Redesigning a nanobody against a streptococcal mobile element protein

The target is a mobile element protein from *Streptococcus*, possibly one domain of it: MSYSHLTITDRIKIETYLDLGLKPCQIASKLGVHKSTISRELSRCKNGYSASLAQEQYDHRAKQKGRKSRLTPK
The starting binder is a nanobody, numbered here sequentially along the chain: EVQLQASGGGLVQPGGSLRLSCAASGIIVSDYKMSWYRQAPGKQREVVATIIPGDTGMYQDSVEGRFTISRDMAKNTVYLQMNSLKPEDTAVYFCNARSYTRRSEEYWGQGTQVTVSS

Modelled complex:
């Protein structure tokens, strides 16, 4: 029912399938996701996909979205 | 102190089968991304099969349906079952382990020669 975010395991699979020479549509089929999910994921890395770099980019953006803490409560 | 001992290579006729073994010590194979690479003379080393935590085999298109990667946790060993072997499968095969939880960790085994020739 929910749309899951890609896990580090998913990103390692994507990296692995790329190394194995699979195309994005084949990777989408292997992971059971839409092709657009793979396309968006690959765009996280400018100079070739890396699972570690994509995960770091995801984590960094998640921290930026979640950064709303106030250090001076009233 | 991590060692990966690859074995099981040999000379086989086209259509034949071999099973490669990669016995590990100093790591637990189920915690690592385990791969078989191969390198033919004058060519770049290439990954042909990978298994990650959760026992999912992933394959290069040219070997899918013919090769099967698996683990035996009791023996701490990874296998590559190679069926329907072709001359183009001739290469030195290497076992590789990469930690995906400790990203700097990678280990290589010695090569084992596979030769497919009539």
């Amino acid at each position: 029912m929910s749309y899951s975010h890609l896990t580090i395991t998913d990103r390692i699979k994507i990296e692995t399938y790329l190394d194995l020479g699979l195309k994005p549509c084949q990777i989408a089929s292997k992971l059971g996701v839409h092709k657009s999910t793979i396309s968006r994921e690959l765009s996280r890395c400018k100079n070739g996909y890396s699972a570690s770099l994509a995960q770091e980019q995801y984590d960094h953006r998640a921290k930026q979205k979640g950064r709303k803490s106030r250090l001076t409560p009233k | 102190e991590v060692q990966l001992q690859a074995s099981g290579g040999g000379l086989v006729q086209p259509g034949g089968s071999l099973r490669l073994s990669c016995a590990a010590s100093g790591i637990i194979v189920s915690d690592y991304k385990m791969s078989w690479y191969r390198q033919a003379p004058g060519k770049q080393r290439e990954v042909v099969a990978t298994i990650i935590p959760g026992d999912t085999g992933m394959y290069q298109d040219s070997v899918e349906g013919r090769f099967t990667i698996s683990r035996d946790m009791a023996k701490n060993t990874v296998y590559l079952q190679m069926n329907s072997l072709k001359p183009e499968d001739t290469a030195v095969y290497f076992c590789n382990a990469r930690s995906y939880t400790r990203r700097s960790e990678e280990y290589w085994g010695q090569g084992t020669q596979v030769t497919v020739s009539s």
Every structure and every effect on binding described here comes from computer modelling, and none has been measured.

1. The first substitution is M58P, in CDR2 of the binder. M58 packs on K13, T16 and Y17 of the target, laying a long, flexible, greasy side chain across a helix. After M58P, the binder is predicted to show a loss in affinity relative to the template, which stays as it was. The model no longer places residue 58 with confidence. Proline is shorter and more rigid, so it probably cannot replace methionine's broad contact.

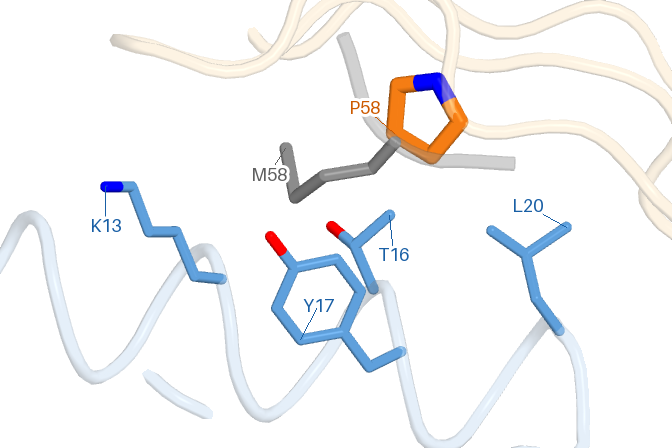
Close-up of M58P, with the old side chain in gray, the new one in orange and target residues K13, T16, Y17 and L20 in blue. In every panel, a dashed line is a polar contact in that particular model; some don't hold up in repeat predictions, and the text doesn't count them.

2. T101D changes a residue in CDR3 of the binder. T101 makes no lasting contact with the target. Binding is then modelled for the T101D mutant, and the result is a predicted gain over the template, so D101 is carried forward. The new aspartate has no lasting contact either. The substitution adds a negative charge, but the contacts do not explain why that should help.

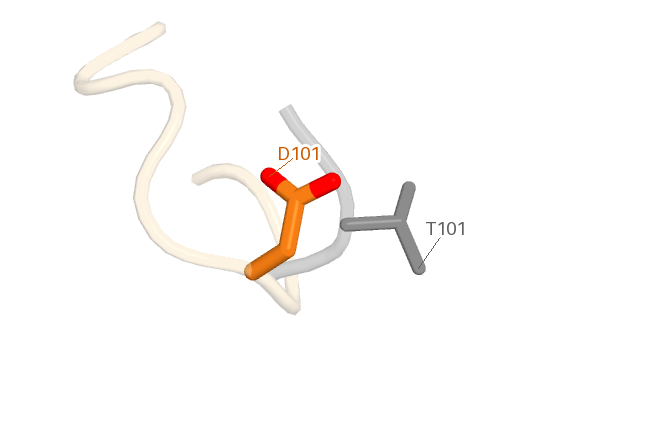
Close-up of T101D, with the old binder laid onto the new pose; no target residue is close enough to be drawn.

3. Next to it in CDR3, R102E reverses a charge. R102 forms a salt bridge with E56 of the target. Should R102E be adopted, the target is predicted to be held about equally tightly, and the template keeps R102. E102 makes no steady contact, as expected of an acid facing an acid. The lost salt bridge seems to contribute little in this pose.

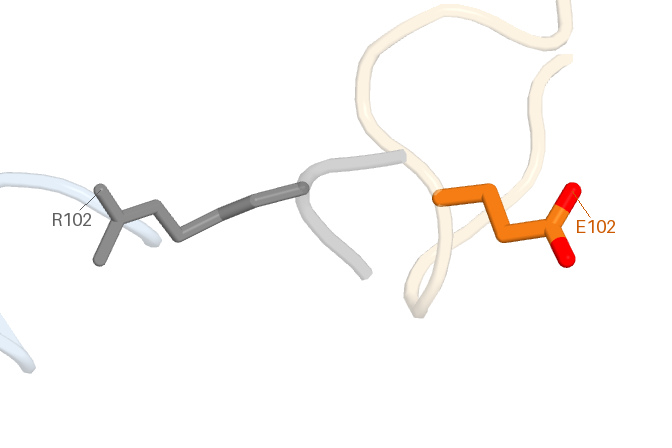
Close-up of R102E, with the old binder laid onto the new pose; no target residue is close enough to be drawn.

4. T50V+Y59W alters two CDR2 residues together. T50 packs on T16 of the target, while Y59 only grazes L20 and L22. The predicted effect of T50V+Y59W on binding is detrimental, and the template is unchanged. V50 keeps T16 and adds packing on L20, and W59 still skims the same two leucines. The contacts therefore do not account for the loss, and the pair leaves open which substitution is responsible.

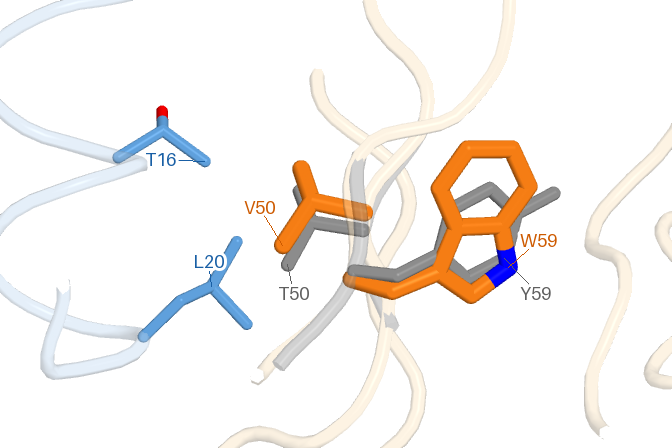
Close-up of T50V+Y59W, with target residues T16 and L20.

5. Y59E puts an acid at the same CDR2 position, where the template's tyrosine lies at the edge of L20 and L22. With Y59E in place, the binder appears in the model to underperform the template, so Y59 is retained. E59 touches the two leucines as lightly as before, and the neighboring Q60 now packs on L20. A charged side chain is probably a poor companion for leucines.

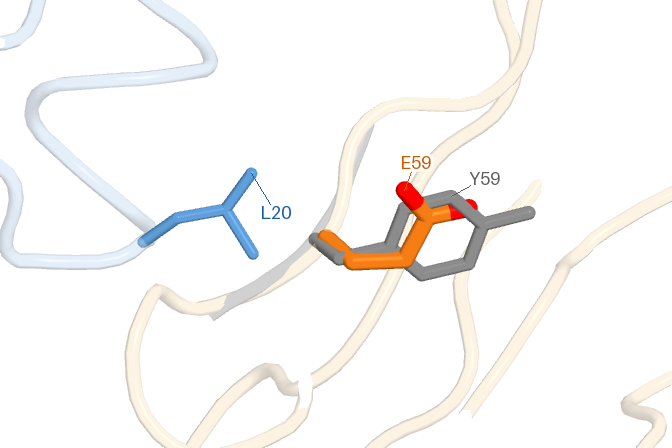
Close-up of Y59E, with target residue L20.

6. Y59L tries a greasy, non-aromatic side chain in place of that tyrosine, again beside L20 and L22. Relative to the template, Y59L is predicted to weaken the association with the target, and it is not kept. L59 makes the same glancing contact, but the binder's pose shifts. Leucine should suit a greasy neighborhood, so the contacts alone do not explain the loss; the missing aromatic ring may matter.

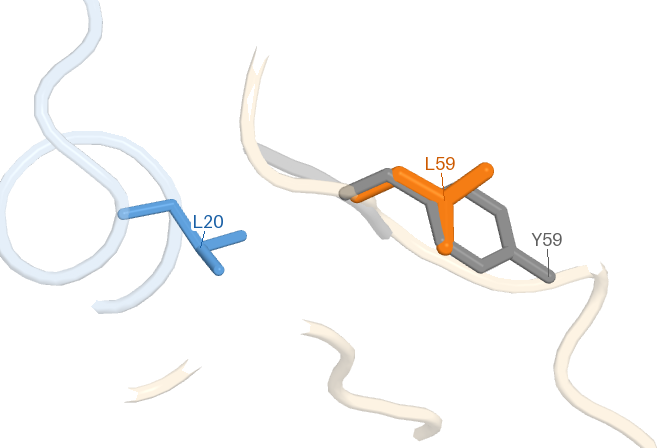
Close-up of Y59L, with target residue L20.

7. M58E+Y59F changes both neighbors in CDR2. M58 packs on K13, T16 and Y17, and Y59 brushes L20 and L22. After M58E+Y59F, the binder is predicted to show a large loss in affinity relative to the template, which stands. Neither new side chain can be placed with confidence. Glutamate could in principle attract K13, but it gives up methionine's greasy surface, a plausible part of the problem. The two effects cannot be separated.

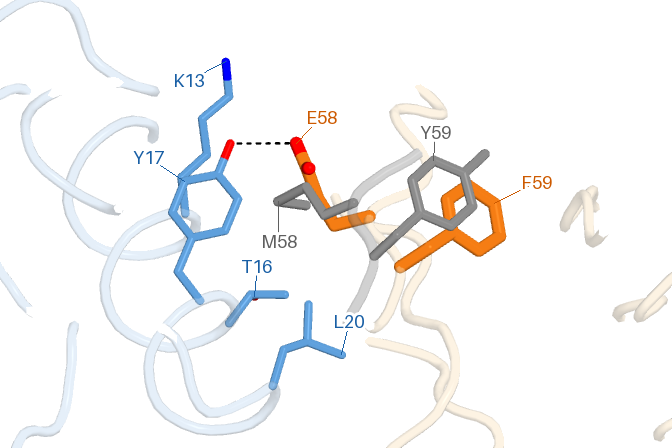
Close-up of M58E+Y59F, with target residues K13, T16, Y17 and L20.

8. K33P+R102D removes two positive charges, one in CDR1 and one in CDR3. In the template, K33 forms salt bridges with E15 and D19 and both hydrogen-bonds to and packs on T16; R102 pairs with E56. Binding is then modelled for the K33P+R102D mutant, and the result is predicted to be near parity with the template, which is kept. Neither new residue holds a steady contact. The pose shifts, and the binder's R98 forms a salt bridge with D19 while Y100 packs on E15 and hydrogen-bonds to T16. These new contacts may compensate for those lost.

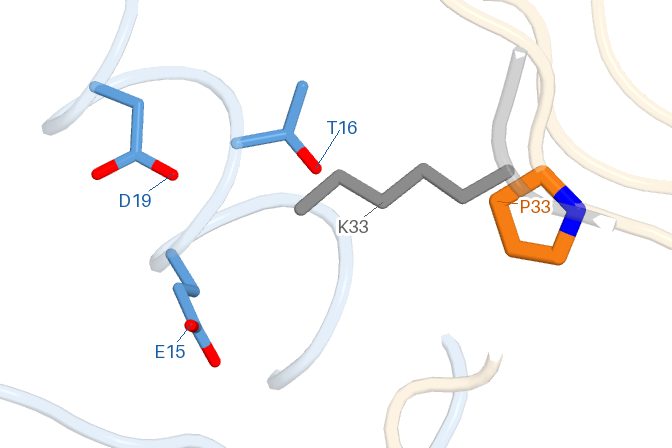
Close-up of K33P, with target residues E15, T16 and D19.

9. D55T+M58T places two threonines in CDR2. D55 forms a salt bridge with K13 of the target, and M58 packs on K13, T16 and Y17. Should D55T+M58T be adopted, the target is predicted to be held far more weakly, so both original residues remain. Neither threonine has a confident placement. Threonine offers neither aspartate's charge nor methionine's reach, which may explain the result, though the shares of the two substitutions are unknown.

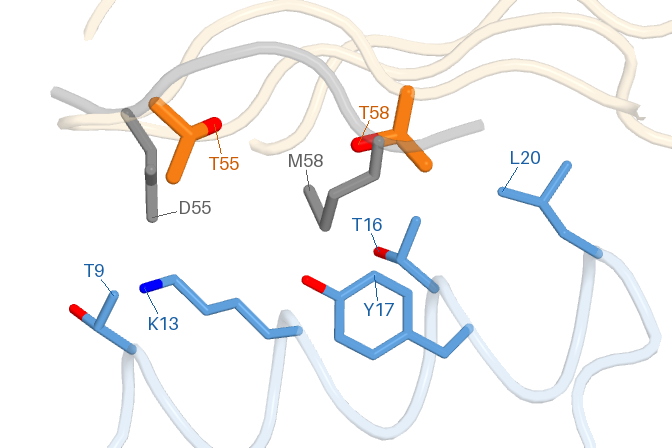
Close-up of D55T+M58T, with target residues T9, K13, T16, Y17 and L20.

10. Y100L shortens a CDR3 side chain that packs on I12 of the target. The predicted effect of Y100L on binding is favorable, and L100 joins D101 in the template. Leucine still packs on I12, so the partner is unchanged. A likely reason is that the smaller side chain fits this part of the interface with less crowding.

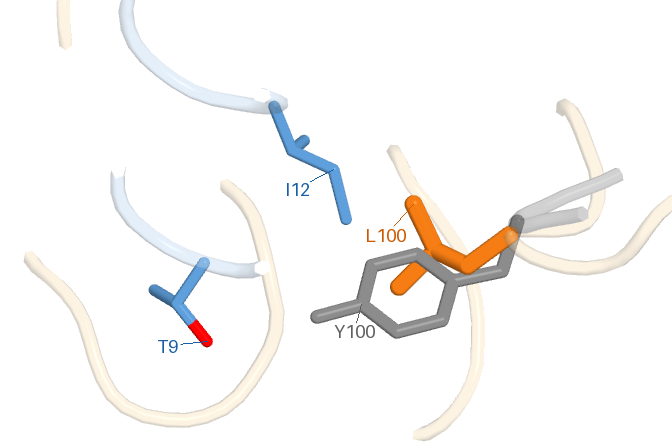
Close-up of Y100L, with target residues T9 and I12.

11. I52E+L100F combines a CDR2 and a CDR3 substitution. Both I52 and L100 pack on I12 of the target. With I52E+L100F in place, the binder appears in the model to underperform the template by a wide margin, and neither is kept. F100 packs on T9, I12 and K13, but E52 only skims K13 and T16. The pose shifts: R98 now pairs with E15 and R102 packs on I8 and Q55, while K33 loses its salt bridge with E15 and D55 loses K13. Replacing a greasy isoleucine with an acid is a plausible cause, but F100 cannot be cleared.

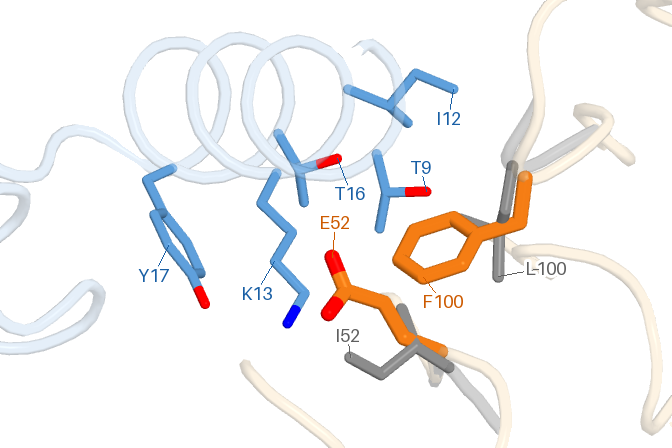
Close-up of I52E+L100F, with the old binder laid onto the new pose and target residues T9, I12, K13, T16 and Y17.

12. L100G+E105D acts on two CDR3 positions. L100 packs on I12 of the target, whereas E105 has no steady contact. Relative to the template, L100G+E105D is predicted to strengthen the association with the target, and both substitutions are carried forward. G100 and D105 touch nothing steadily, and K33 loses its hydrogen bond to and packing on T16. In return, I52 packs on K13, and the side chain of D101 hydrogen-bonds to the backbone of A51, although it also sits near the like-charged E15. Removing bulk at 100 may let the loop settle closer, but the pair does not show which substitution helps.

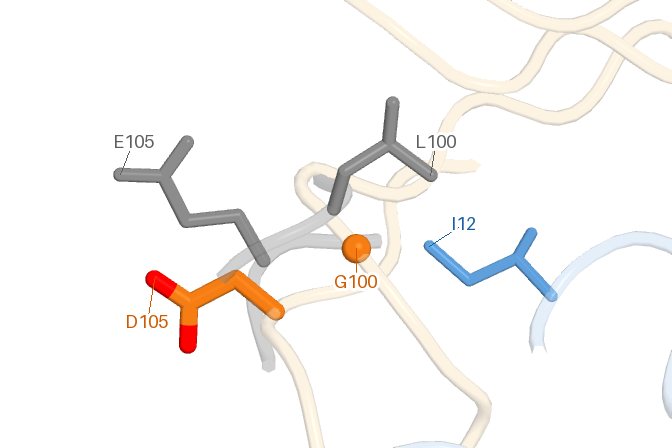
Close-up of L100G+E105D, with target residue I12.

13. M58F returns to CDR2, where M58 still packs on K13, T16 and Y17. After M58F, the binder is predicted to show a large loss in affinity relative to the template, which keeps methionine. F58 touches the same three residues, yet the pose shifts. D61 loses its hydrogen bond to Q26 and E64 its salt bridge with K30, while K33 and R98 gain salt bridges with D19. The stiffer aromatic ring probably fits less well than flexible methionine.

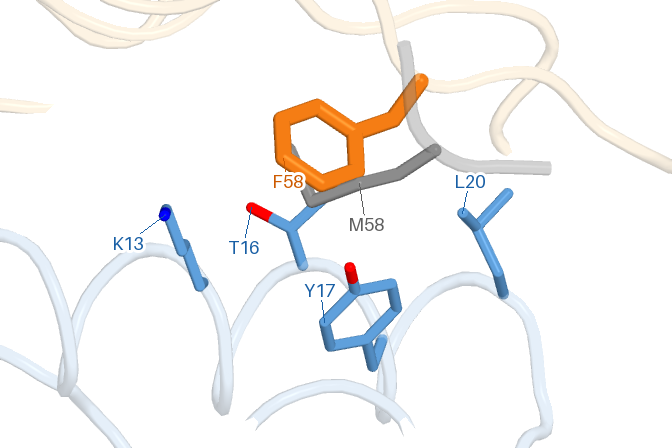
Close-up of M58F, with target residues K13, T16, Y17 and L20.

14. R102D is now made alone in CDR3. In the current template, R102 forms salt bridges with E15 and D19, packs on E15 and S50, and hydrogen-bonds through its side chain to the backbone of Y49 and through its own backbone to E15. Binding is then modelled for the R102D mutant, and the result is a predicted loss relative to the template, so R102 stays. D102 holds no steady contact, and D101 loses its hydrogen bonds to the backbone of A51 and S52. An acid cannot pair with E15 and D19, the likeliest reason.

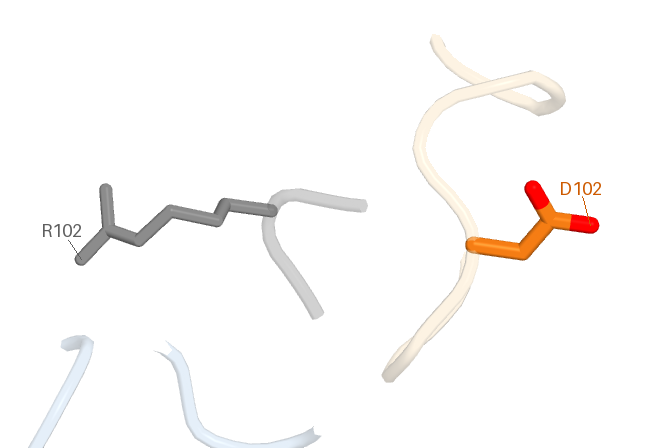
Close-up of R102D, with the old binder laid onto the new pose; no target residue is close enough to be drawn.

15. T56I+D101T joins a CDR2 and a CDR3 substitution. T56 has no steady contact. D101 packs on S52, and its side chain hydrogen-bonds to S52 and to the backbone of A51 and S52, despite E15 nearby. Should T56I+D101T be adopted, the target is predicted to be held far more weakly, and the template is unchanged. I56 packs on K13, but D55 loses its salt bridge there. T101 keeps only the packing on S52, and R102 loses its backbone hydrogen bond to E15. Losing the aspartate's polar contacts may contribute, though T56I is not excluded.

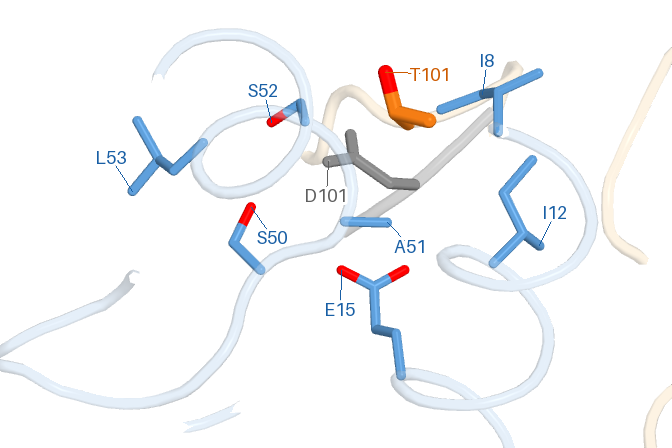
Close-up of D101T, with target residues I8, I12, E15, S50, A51, S52 and L53.

16. I52L+R102Y changes CDR2 and CDR3. I52 packs on I12 and K13, and R102 holds the E15, D19, Y49 and S50 contacts described above. The predicted effect of I52L+R102Y on binding is strongly detrimental, and neither is kept. L52 packs on the same two residues, while Y102 packs on I8 and S52 instead. Tyrosine has no positive charge to offer E15 and D19, a plausible main cause, but the pairing leaves I52L in doubt.

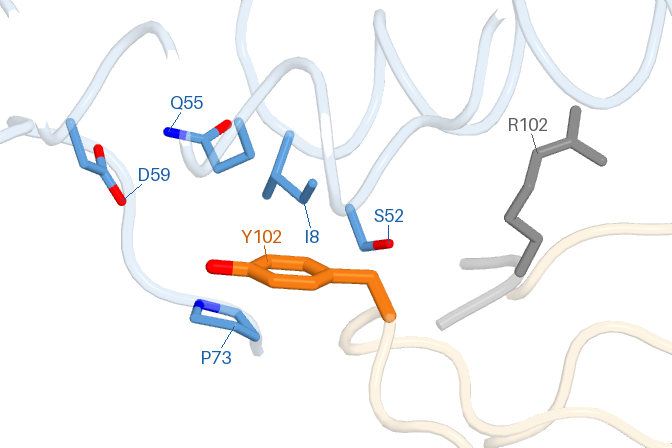
Close-up of R102Y, with the old binder laid onto the new pose and target residues I8, S52, Q55, D59 and P73.

17. D101R reverses the charge at a CDR3 position that hydrogen-bonds to A51 and S52 while lying close to the acidic E15. With D101R in place, the binder appears in the model to underperform the template, which retains D101. R101 merely skims S52, and R102 loses its salt bridge with D19 and its backbone hydrogen bond to E15. Removing the like charge near E15 might look attractive, but the larger arginine probably does not fit where aspartate makes its hydrogen bonds.

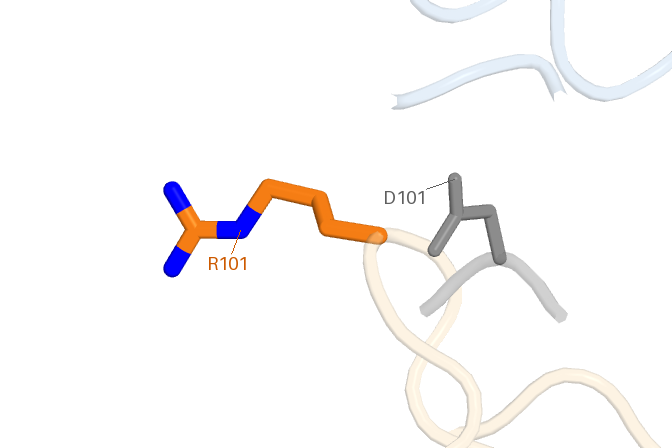
Close-up of D101R, with the old binder laid onto the new pose; no target residue is close enough to be drawn.

18. D101S keeps a small polar residue at this position but drops the charge, putting the same A51 and S52 contacts at stake. Relative to the template, D101S is predicted to weaken the association with the target, and D101 stays. S101 has no steady contact. K33 regains T16, but R102 loses hydrogen bonds to E15 and Y49, and R103 loses one to S52. Serine is shorter and uncharged, so it probably cannot replace the aspartate's interactions.

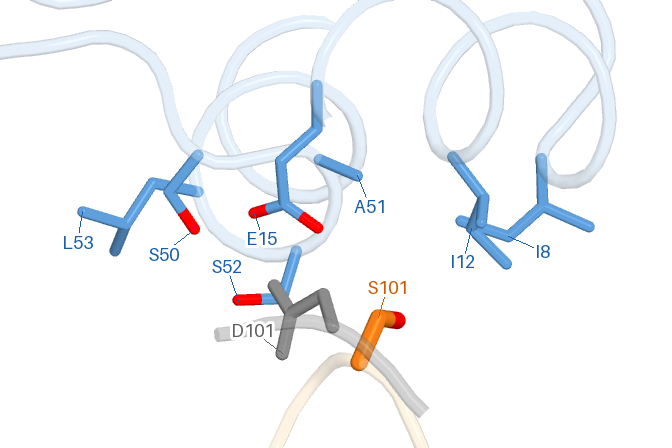
Close-up of D101S, with target residues I8, I12, E15, S50, A51, S52 and L53.

The best design is the mutant from trial 12, which carries Y100G+T101D+E105D relative to the start and is predicted to bind far better than it: EVQLQASGGGLVQPGGSLRLSCAASGIIVSDYKMSWYRQAPGKQREVVATIIPGDTGMYQDSVEGRFTISRDMAKNTVYLQMNSLKPEDTAVYFCNARSGDRRSDEYWGQGTQVTVSS

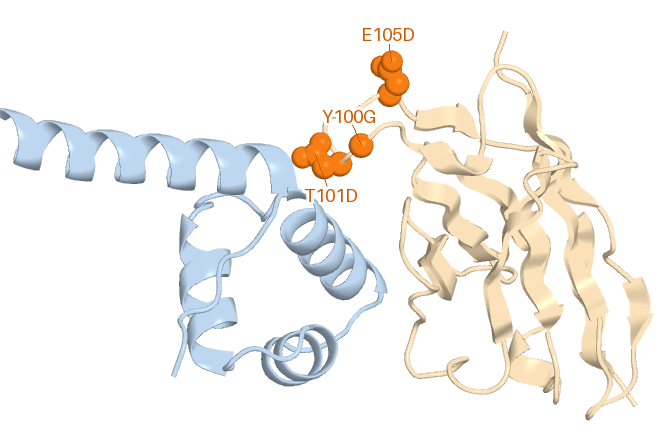
The whole final complex, with the target in pale blue, the binder in pale orange and the side chains that differ from the start as orange spheres.

What this target wants from a binder

The predictions favor a flexible, greasy side chain at 58, lying across K13, T16 and Y17. Methionine outperforms proline and phenylalanine in single substitutions, and glutamate and threonine also fail, though in pairs. Phenylalanine is the instructive case: it keeps the same contacts and still loses heavily, so the contact list alone is a poor guide. Tyrosine is favored at 59, where glutamate and leucine each do worse alone. Isoleucine at 52 packs on I12 and K13; its replacements were tried only in losing pairs, so the preference there is tentative.

In CDR3, the predictions favor aspartate at 101, beside A51 and S52; arginine and serine each do worse, and threonine does too, once alone and once in a pair. Arginine at 102 suits the acidic E15 and D19, but its value depends on context: losing it costs little in the earlier pose and more once the loop has changed. Position 100 seems to favor little bulk, with leucine better than tyrosine; glycine's benefit cannot be separated from that of E105D.

Opposite charges also matter elsewhere: D55 faces K13, E64 faces K30, and R103 faces E56. These pairs are sensible to keep, though none was tested alone. K33 faces E15, but its loss, together with R102D, was tolerated in the earlier pose. The predictions advise against acids facing E15 and D19 at 102, a stiff or short residue at 58, and trading D101 for a residue that cannot keep its hydrogen bonds.